Client: The target is a LytTR family DNA-binding domain-containing protein from Bacillales, possibly just one domain of it: MKVEEKSGKLIVKKRNKIILVNLNEIVYIERTGTNSVINTFVEEIPINITLKELENLLSEDFVRVHRSFIVNKLLLKELNTLNENTYEAVFSEEKTALVNRKLINLIW

The starting binder is this nanobody: DVQLQESGGGLVQAGGSLRLSCAASGSIDSLYIMGWWRQAPGKEREFVARILRDGSTFLADSVKGRFTISIDSAENTLALQMNRLKPEDTAVYYCFAVNSQRYWGQGTQVTVSS

Co-folded model of the target and the binder:
């Protein structure tokens, strides 16, 4: 599987298809086990590259705010305190991510 | 680390009911968000329901009025009561939970026959 950025899209080349994802539709990317999962408001797209590698492909609107999350700061709607070290980043009722308190300044 | 184990899945006729349970390895009181996602064969994961520690809930439109999510602190479990099941509810149901990280269970199969 190859992932690249071109003209404001992530291009995900899988064995039998190519998935094109507009960067401006991506709300966050989550690391789950060995996979990273691109989340839009309506879908999930699993990919096999790390969040670290993705940081090099994504625009400056995407910030690594947790060891398991890169978020699109332009689409973030609210931050809710979960505990002394963690916020919940809300994009919709169904789409939320986590923010490490020490990294919250990357969002402003 | 939090380990999550789902149970209660199975085969049921359309119109029937099932109750799924999710057991957590640590105290459920340390979890701030718990919920369920599901995945049908060949489809992407779909949000089902979540419950916050303050008791507030949110359910997907496709299951509102049919499914209920709850926490049983005494049993240290999360539950999903599924009523008036339809064939389109057929999926593997995954429990999730959140503290400083998000955790996923292994899944339990629900099959609704017509």
């Amino acid at each position: 599987m190859k992932v690249e950025e071109k003209s404001g899209k992530l291009i995900v080349k899988k064995r039998n298809k190519i998935i094109l994802v507009n960067l401006n539709e991506i709300v966050y990317i989550e690391r789950t086990g060995t996979n990273s999962v691109i989340n839009t408001f309506v879908e999930e797209i699993p990919i096999n590259i790390t969040l670290k590698e993705l940081e090099n492909l994504l625009s400056e609107d995407f910030v690594r705010v947790h060891r398991s999350f890169i978020v699109n700061k332009l689409l973030l709607k609210e931050l809710n305190t979960l505990n002394e070290n963690t916020y919940e980043a809300v994009f919709s009722e169904e789409k939320t991510a986590l923010v490490n308190r020490k990294l919250i300044n990357l969002i402003w | 680390d939090v380990q999550l184990q789902e149970s209660g899945g199975g085969l049921v006729q359309a119109g029937g009911s099932l109750r799924l349970s999710c057991a957590a390895s640590g105290s459920i009181d340390s979890l701030y968000i718990m919920g369920w996602w599901r995945q049908a064969p060949g489809k992407e994961r779909e949000f089902v329901a979540r419950i916050l520690r303050d008791g507030s809930t949110f359910l997907a439109d496709s299951v509102k009025g049919r499914f209920t999510i709850s926490i049983d602190s005494a049993e240290n479990t999360l539950a999903l009561q599924m009523n008036r099941l339809k064939p389109e509810d057929t999926a593997v149901y995954y429990c999730f939970a959140v503290n400083s990280q998000r955790y996923w269970g292994q899944g339990t199969q629900v099959t609704v026959s017509s």

Where do they meet?

Consultant: On target strands and loops where hydrophobic L82 and L98 lie among polar and charged residues, including E30, H66, R67, E88, E93 and E94. All three binder CDRs and some framework take part. Numbering is sequential along each chain, with no antibody scheme. Every structure here is predicted, and every effect comes from comparing computed interfaces rather than from measurement.

Client: What happens when the binder takes F58L, S100R, Q101R and R102K together?

Consultant: That mutant ranks far worse than the start. Originally, binder F58 rests against target E93, S100 and Q101 hydrogen-bond to target H66 and R67, and R102 forms a salt bridge with target E30. The mutant has no reliable placement, and no single substitution can be blamed.

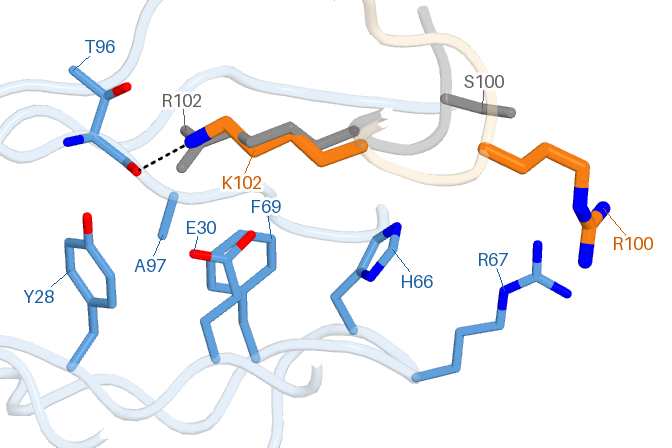
R102K and S100R are shown near target E30, H66, R67 and T96, with old side chains gray, new ones orange and target residues blue. The close-ups each come from a single predicted structure, whose polar contacts are dashed; the text counts only contacts that most of the models share.

Client: And F58L alone?

Consultant: It ranks worse. The CDR2 phenylalanine lies against target E93, and with leucine the binding mode becomes uncertain. A flat ring may cover that glutamate's carbon chain better than a branched side chain does.

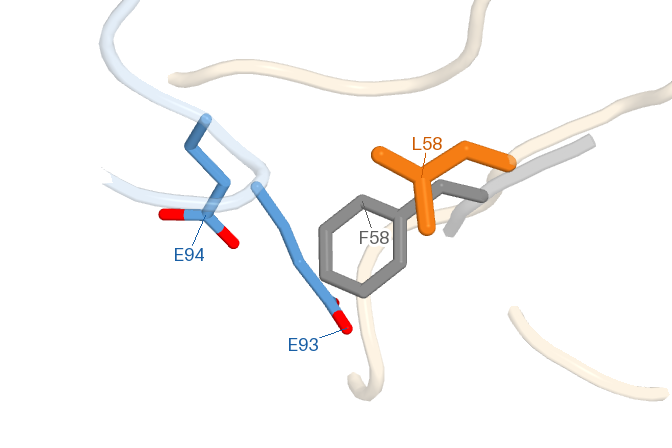
F58L is shown with target E93 and E94.

Client: What about F58S?

Consultant: This is computed to be unfavorable too. Small, polar serine probably cannot replace the ring's packing against target E93, though no dependable pose shows what it does instead.

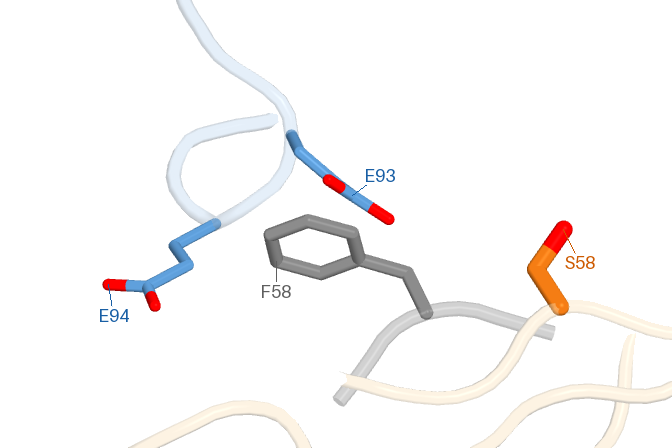
F58S appears beside target E93 and E94.

Client: And F58E?

Consultant: Glutamate ranks far worse, again without a trustworthy pose. Besides removing the ring, it would bring negative charge near target E93 and E94, which could explain the larger penalty.

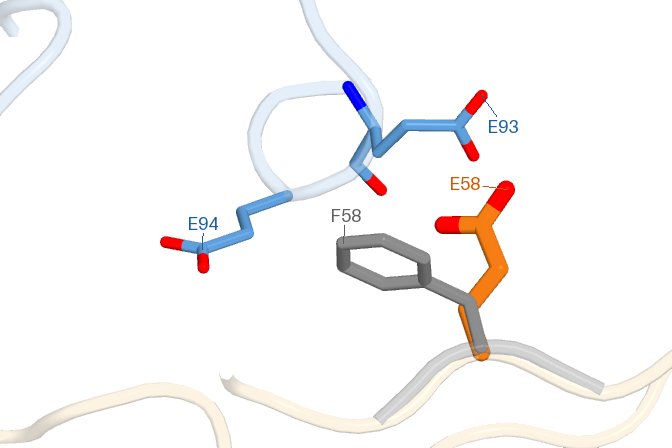
F58E is laid onto the earlier design's pose, by target E93 and E94.

Client: How does Y32L in CDR1 fare?

Consultant: It ranks about level with the start. Leucine keeps tyrosine's contact with target L82 and trades N83 for T86. The binder shifts, gaining contacts such as its W37 against target E94 while losing others, including its F58 against target E93. The start remains the best design so far.

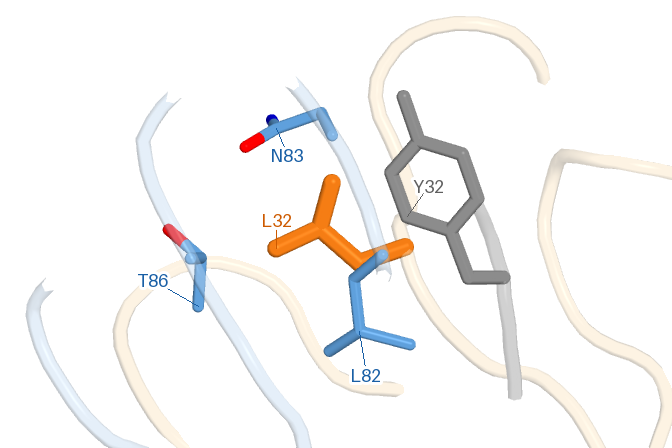
Y32L is shown with target L82, N83 and T86.

Client: What does S100P do in CDR3?

Consultant: It is computed to be strongly unfavorable. The serine's backbone hydrogen-bonds to target H66, whereas the mutant cannot be placed with confidence. Proline lacks an amide hydrogen and restricts the backbone, so it may disrupt that bond or the loop's shape.

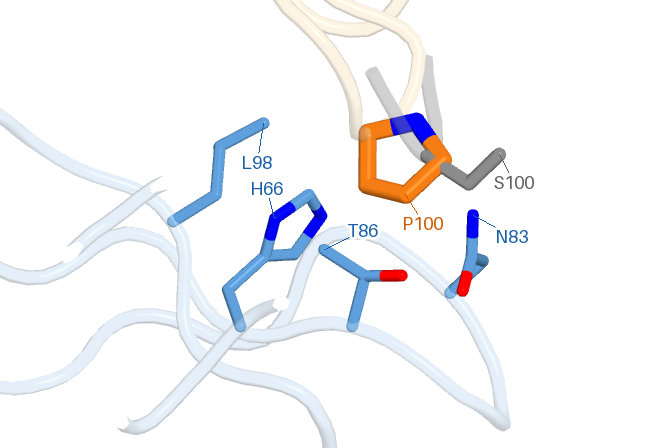
S100P is overlaid on the earlier design's pose, near target H66 and L98.

Client: And N99D next door?

Consultant: The ranking hardly moves, so it is not kept. Both side chains only graze target L82, N83 and T86, which suggests the new charge has little to act on.

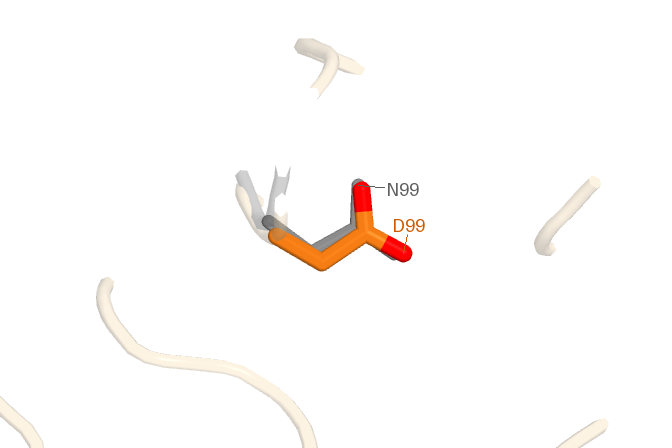
N99D is shown with no target residue close enough to draw.

Client: What about V98M, also in CDR3?

Consultant: It ranks better and becomes the best design so far. Valine contacts target L98, while the longer, flexible methionine reaches F69 as well, plausibly burying more hydrophobic surface. The pose also shifts: binder W37 and F47 gain contacts along target E93 and E94, and binder E44 loses a hydrogen bond but escapes the like charge of target E43. Those changes may contribute.

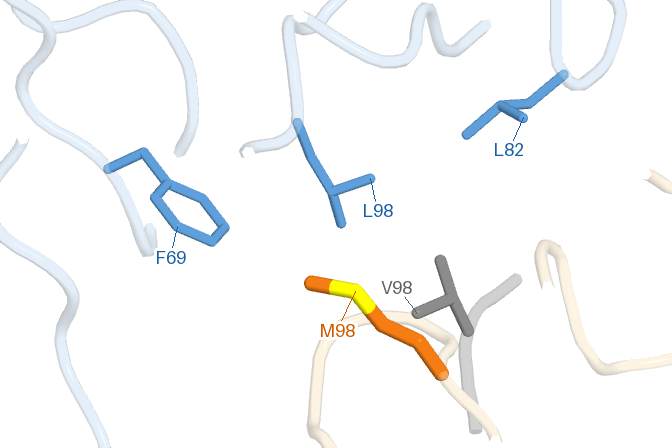
V98M is shown with target F69, L82 and L98.

Client: On that background, what of Y32H, F58L, M98V and S100R?

Consultant: The combination ranks far worse and yields no reliable pose. It removes the methionine that reaches target F69 and replaces the tyrosine lying against target L82, T86 and L98. Binder F58 and S100 have only glancing contacts by now, but the four effects cannot be separated.

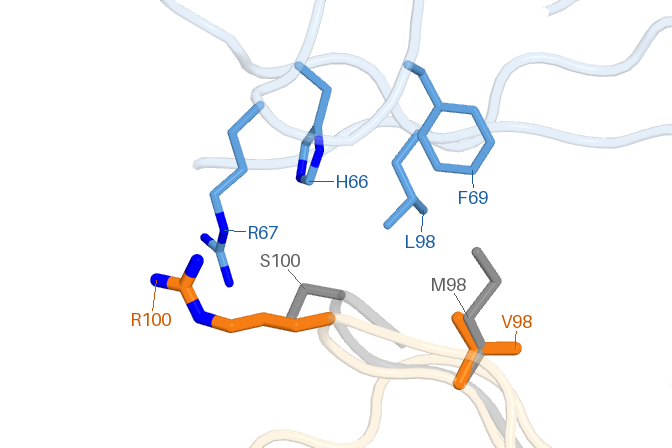
S100R and M98V are laid onto the earlier design's pose, with target H66, R67, F69 and L98.

Client: And S100D by itself?

Consultant: That is computed to be favorable, and it is carried forward. Serine only brushes target H66 in this pose, whereas aspartate sits against it and forms a hydrogen bond. A carboxylate probably suits this region, which also holds the target's positively charged R67.

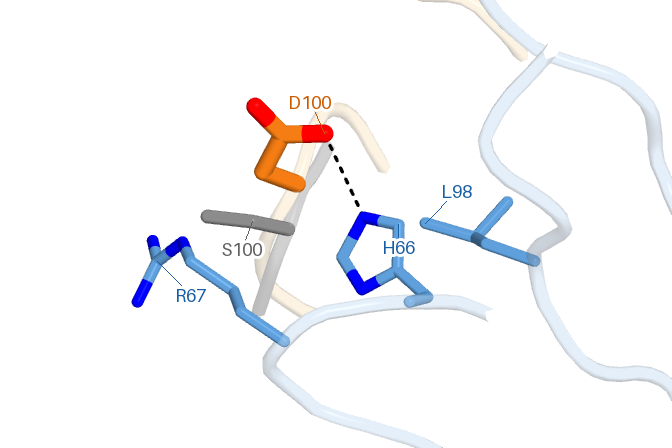
S100D appears with target H66, R67 and L98.

Client: What comes of I28V, Y32L, R53I and N99K together?

Consultant: This mutant ranks better, so all four join the best design so far. Binder L32 contacts target L98 in addition to L82 and T86, and I53 in CDR2 settles against target L82, which arginine scarcely reached. Binder position 28 still has no steady contact, and 99 stays marginal. Elsewhere, binder D100 trades its hydrogen bond to target H66 for a backbone one to S68, and binder Q101 gains one to target G33. Better hydrophobic coverage is a plausible cause, but no substitution earns the credit alone.

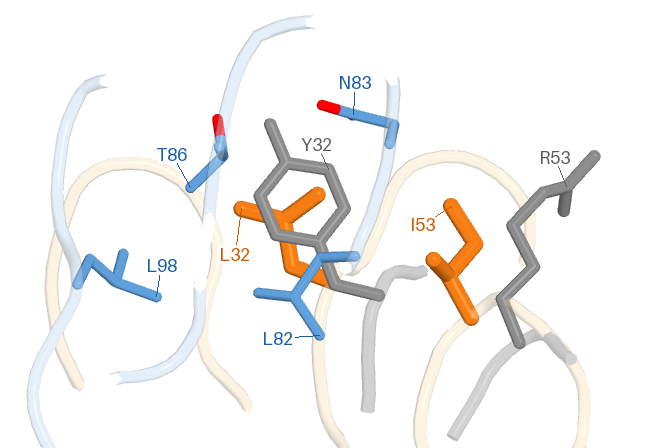
Y32L and R53I are shown with target L82, N83, T86 and L98.

Client: How about Q101R in CDR3?

Consultant: It comes out roughly neutral, and glutamine stays. Both residues lie against target T32, but arginine gives up the hydrogen bond to the target's G33 backbone and approaches its positive R31. The contacts don't explain why that costs so little.

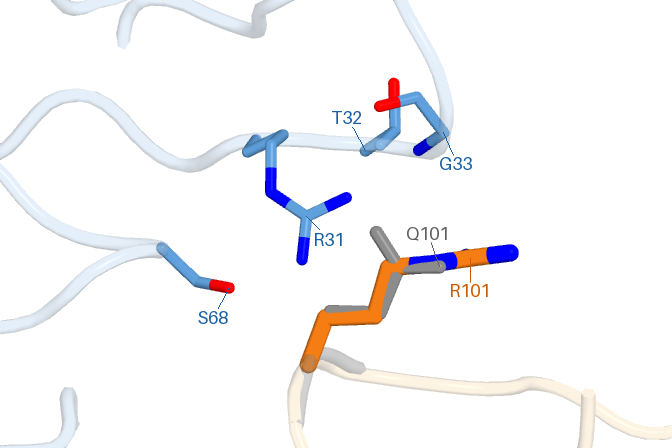
Q101R is shown among target R31, T32, G33 and S68.

Client: And F58Y?

Consultant: The rank is essentially unchanged, so phenylalanine stays. It only skims target N80, while tyrosine hydrogen-bonds to it. That bond may merely replace one with water.

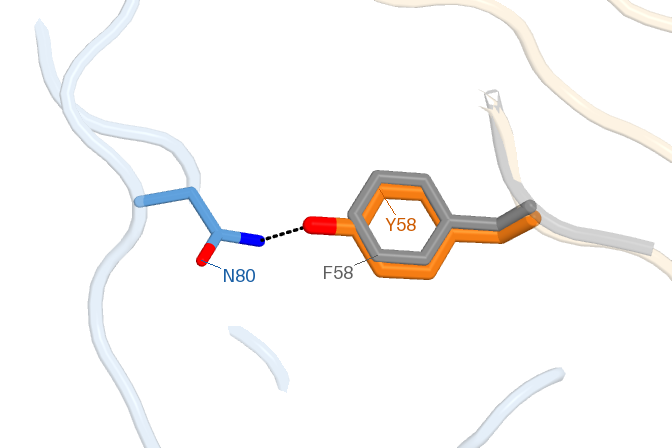
F58Y appears beside target N80.

Client: What does L52V do in CDR2?

Consultant: It ranks worse. Both side chains contact target L82, so there is no obvious lost partner. Shorter valine may fill the space less snugly.

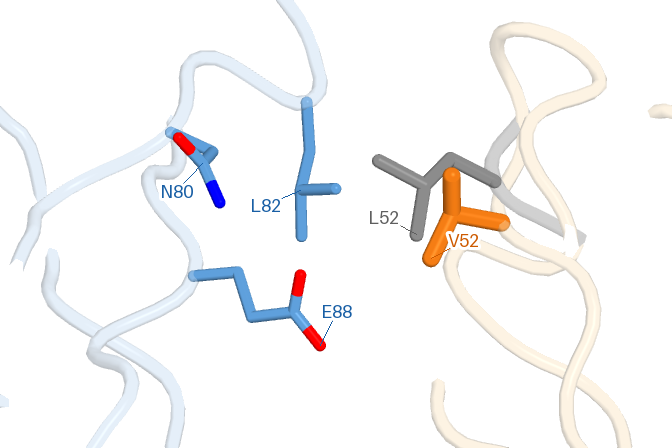
L52V is shown with target N80, L82 and E88.

Client: And D54N in the same loop?

Consultant: The substitution is computed to be favorable and is kept. Aspartate hardly meets target T81, whereas asparagine hydrogen-bonds to its backbone. The amide can donate a hydrogen bond and is easier to remove from water than a carboxylate, and either property could help.

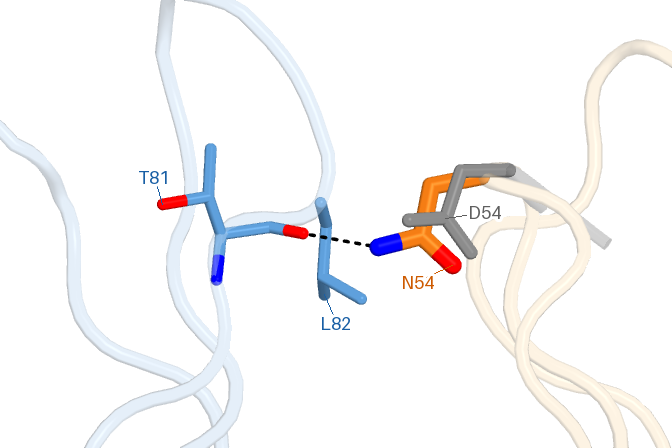
D54N is shown with target T81 and L82.

Client: What about R102N in CDR3?

Consultant: It ranks far worse than the best design so far. Arginine forms a salt bridge with target E30 and hydrogen-bonds to target Y28 and the T96 backbone. Short, neutral asparagine retains just a faint touch on E30. Binder M98 also loses target F69, and binder D100 switches its salt bridge from target R31 to R67, suggesting that the arginine helps position the whole loop.

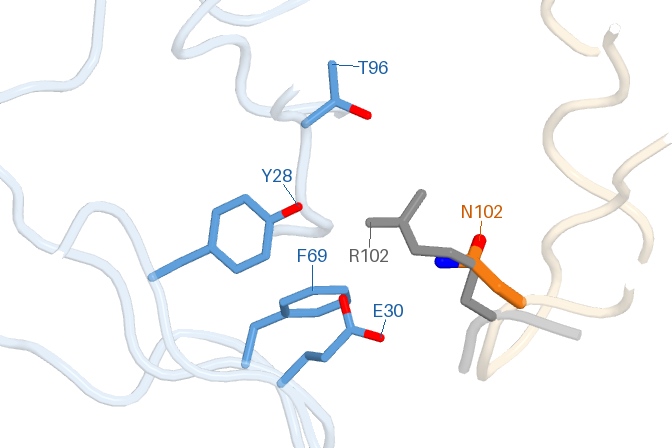
R102N appears with target Y28, E30, F69 and T96.

Client: How do I33V, R50L, L59V and R102L fare together?

Consultant: They are computed to be highly unfavorable, with no credible pose. Leucines cannot reproduce the salt bridges from binder R50 and R102 to target E88 and E30, a likely cause. However, binder I33, against target L82 and E88, and the peripheral L59 are shortened too, so the blame is uncertain.

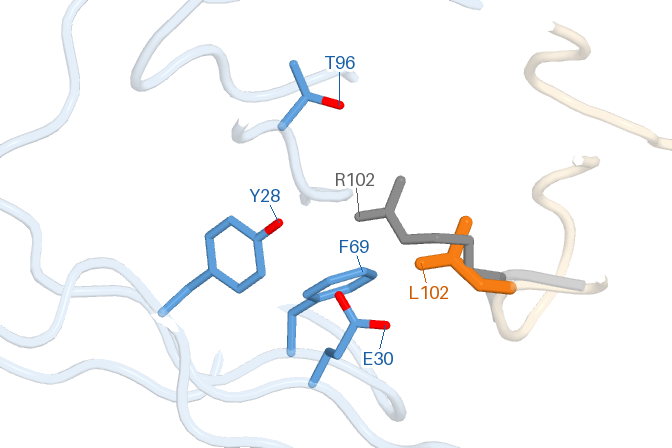
R102L is laid onto the earlier design's pose, near target Y28, E30, F69 and T96.

Client: And L32M, L52G, N54V and M98V?

Consultant: This set ranks far worse, and its placement is unresolved. Beforehand, binder L32 and L52 flank target L82, N54 bonds to the target's T81 backbone, and M98 reaches target F69. Glycine has no side chain to pack, and valine offers neither asparagine's amide nor methionine's reach, so several losses may add up.

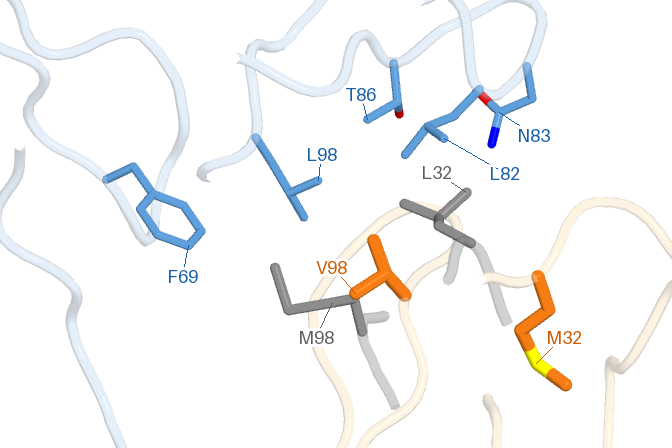
L32M and M98V are shown with target F69, L82, T86 and L98.

Client: Which design is best overall?

Consultant: The one carrying I28V, Y32L, R53I, D54N, V98M, N99K and S100D. It ranks far better than the start and has a confidently predicted interface, though whether it really binds is unknown. Its sequence is: DVQLQESGGGLVQAGGSLRLSCAASGSVDSLLIMGWWRQAPGKEREFVARILINGSTFLADSVKGRFTISIDSAENTLALQMNRLKPEDTAVYYCFAMKDQRYWGQGTQVTVSS

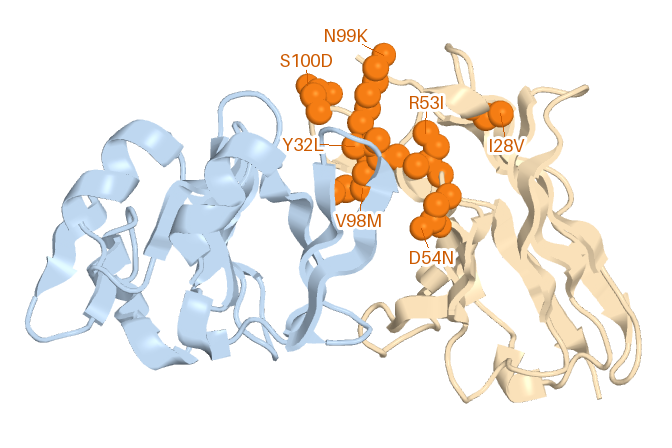
The whole final complex is shown with the target pale blue, the binder pale orange and side chains that differ from the start as orange spheres.

Client: So what does this target want from a binder?

Consultant: The predictions favor a hydrophobic center with matched polar groups around it. Binder L32, I33, L52 and I53 gather around target L82, while a long nonpolar side chain at binder 98 spans target F69 and L98. Arginines at binder 102 and 50 pair with target E30 and E88, with the clearest evidence for 102. Aspartate suits binder 100, where it ends up paired with target R31, and a neutral amide at binder 54 meets the target's T81 backbone. Framework W37 and F47 lie along the target loop bearing E93 and E94.

The predictions disfavor shortening binder R102 or L52 and, at least in the starting pose, proline at 100 or replacing the ring at 58, especially with an acid. An extra hydrogen bond at the rim does not by itself promise stronger predicted binding.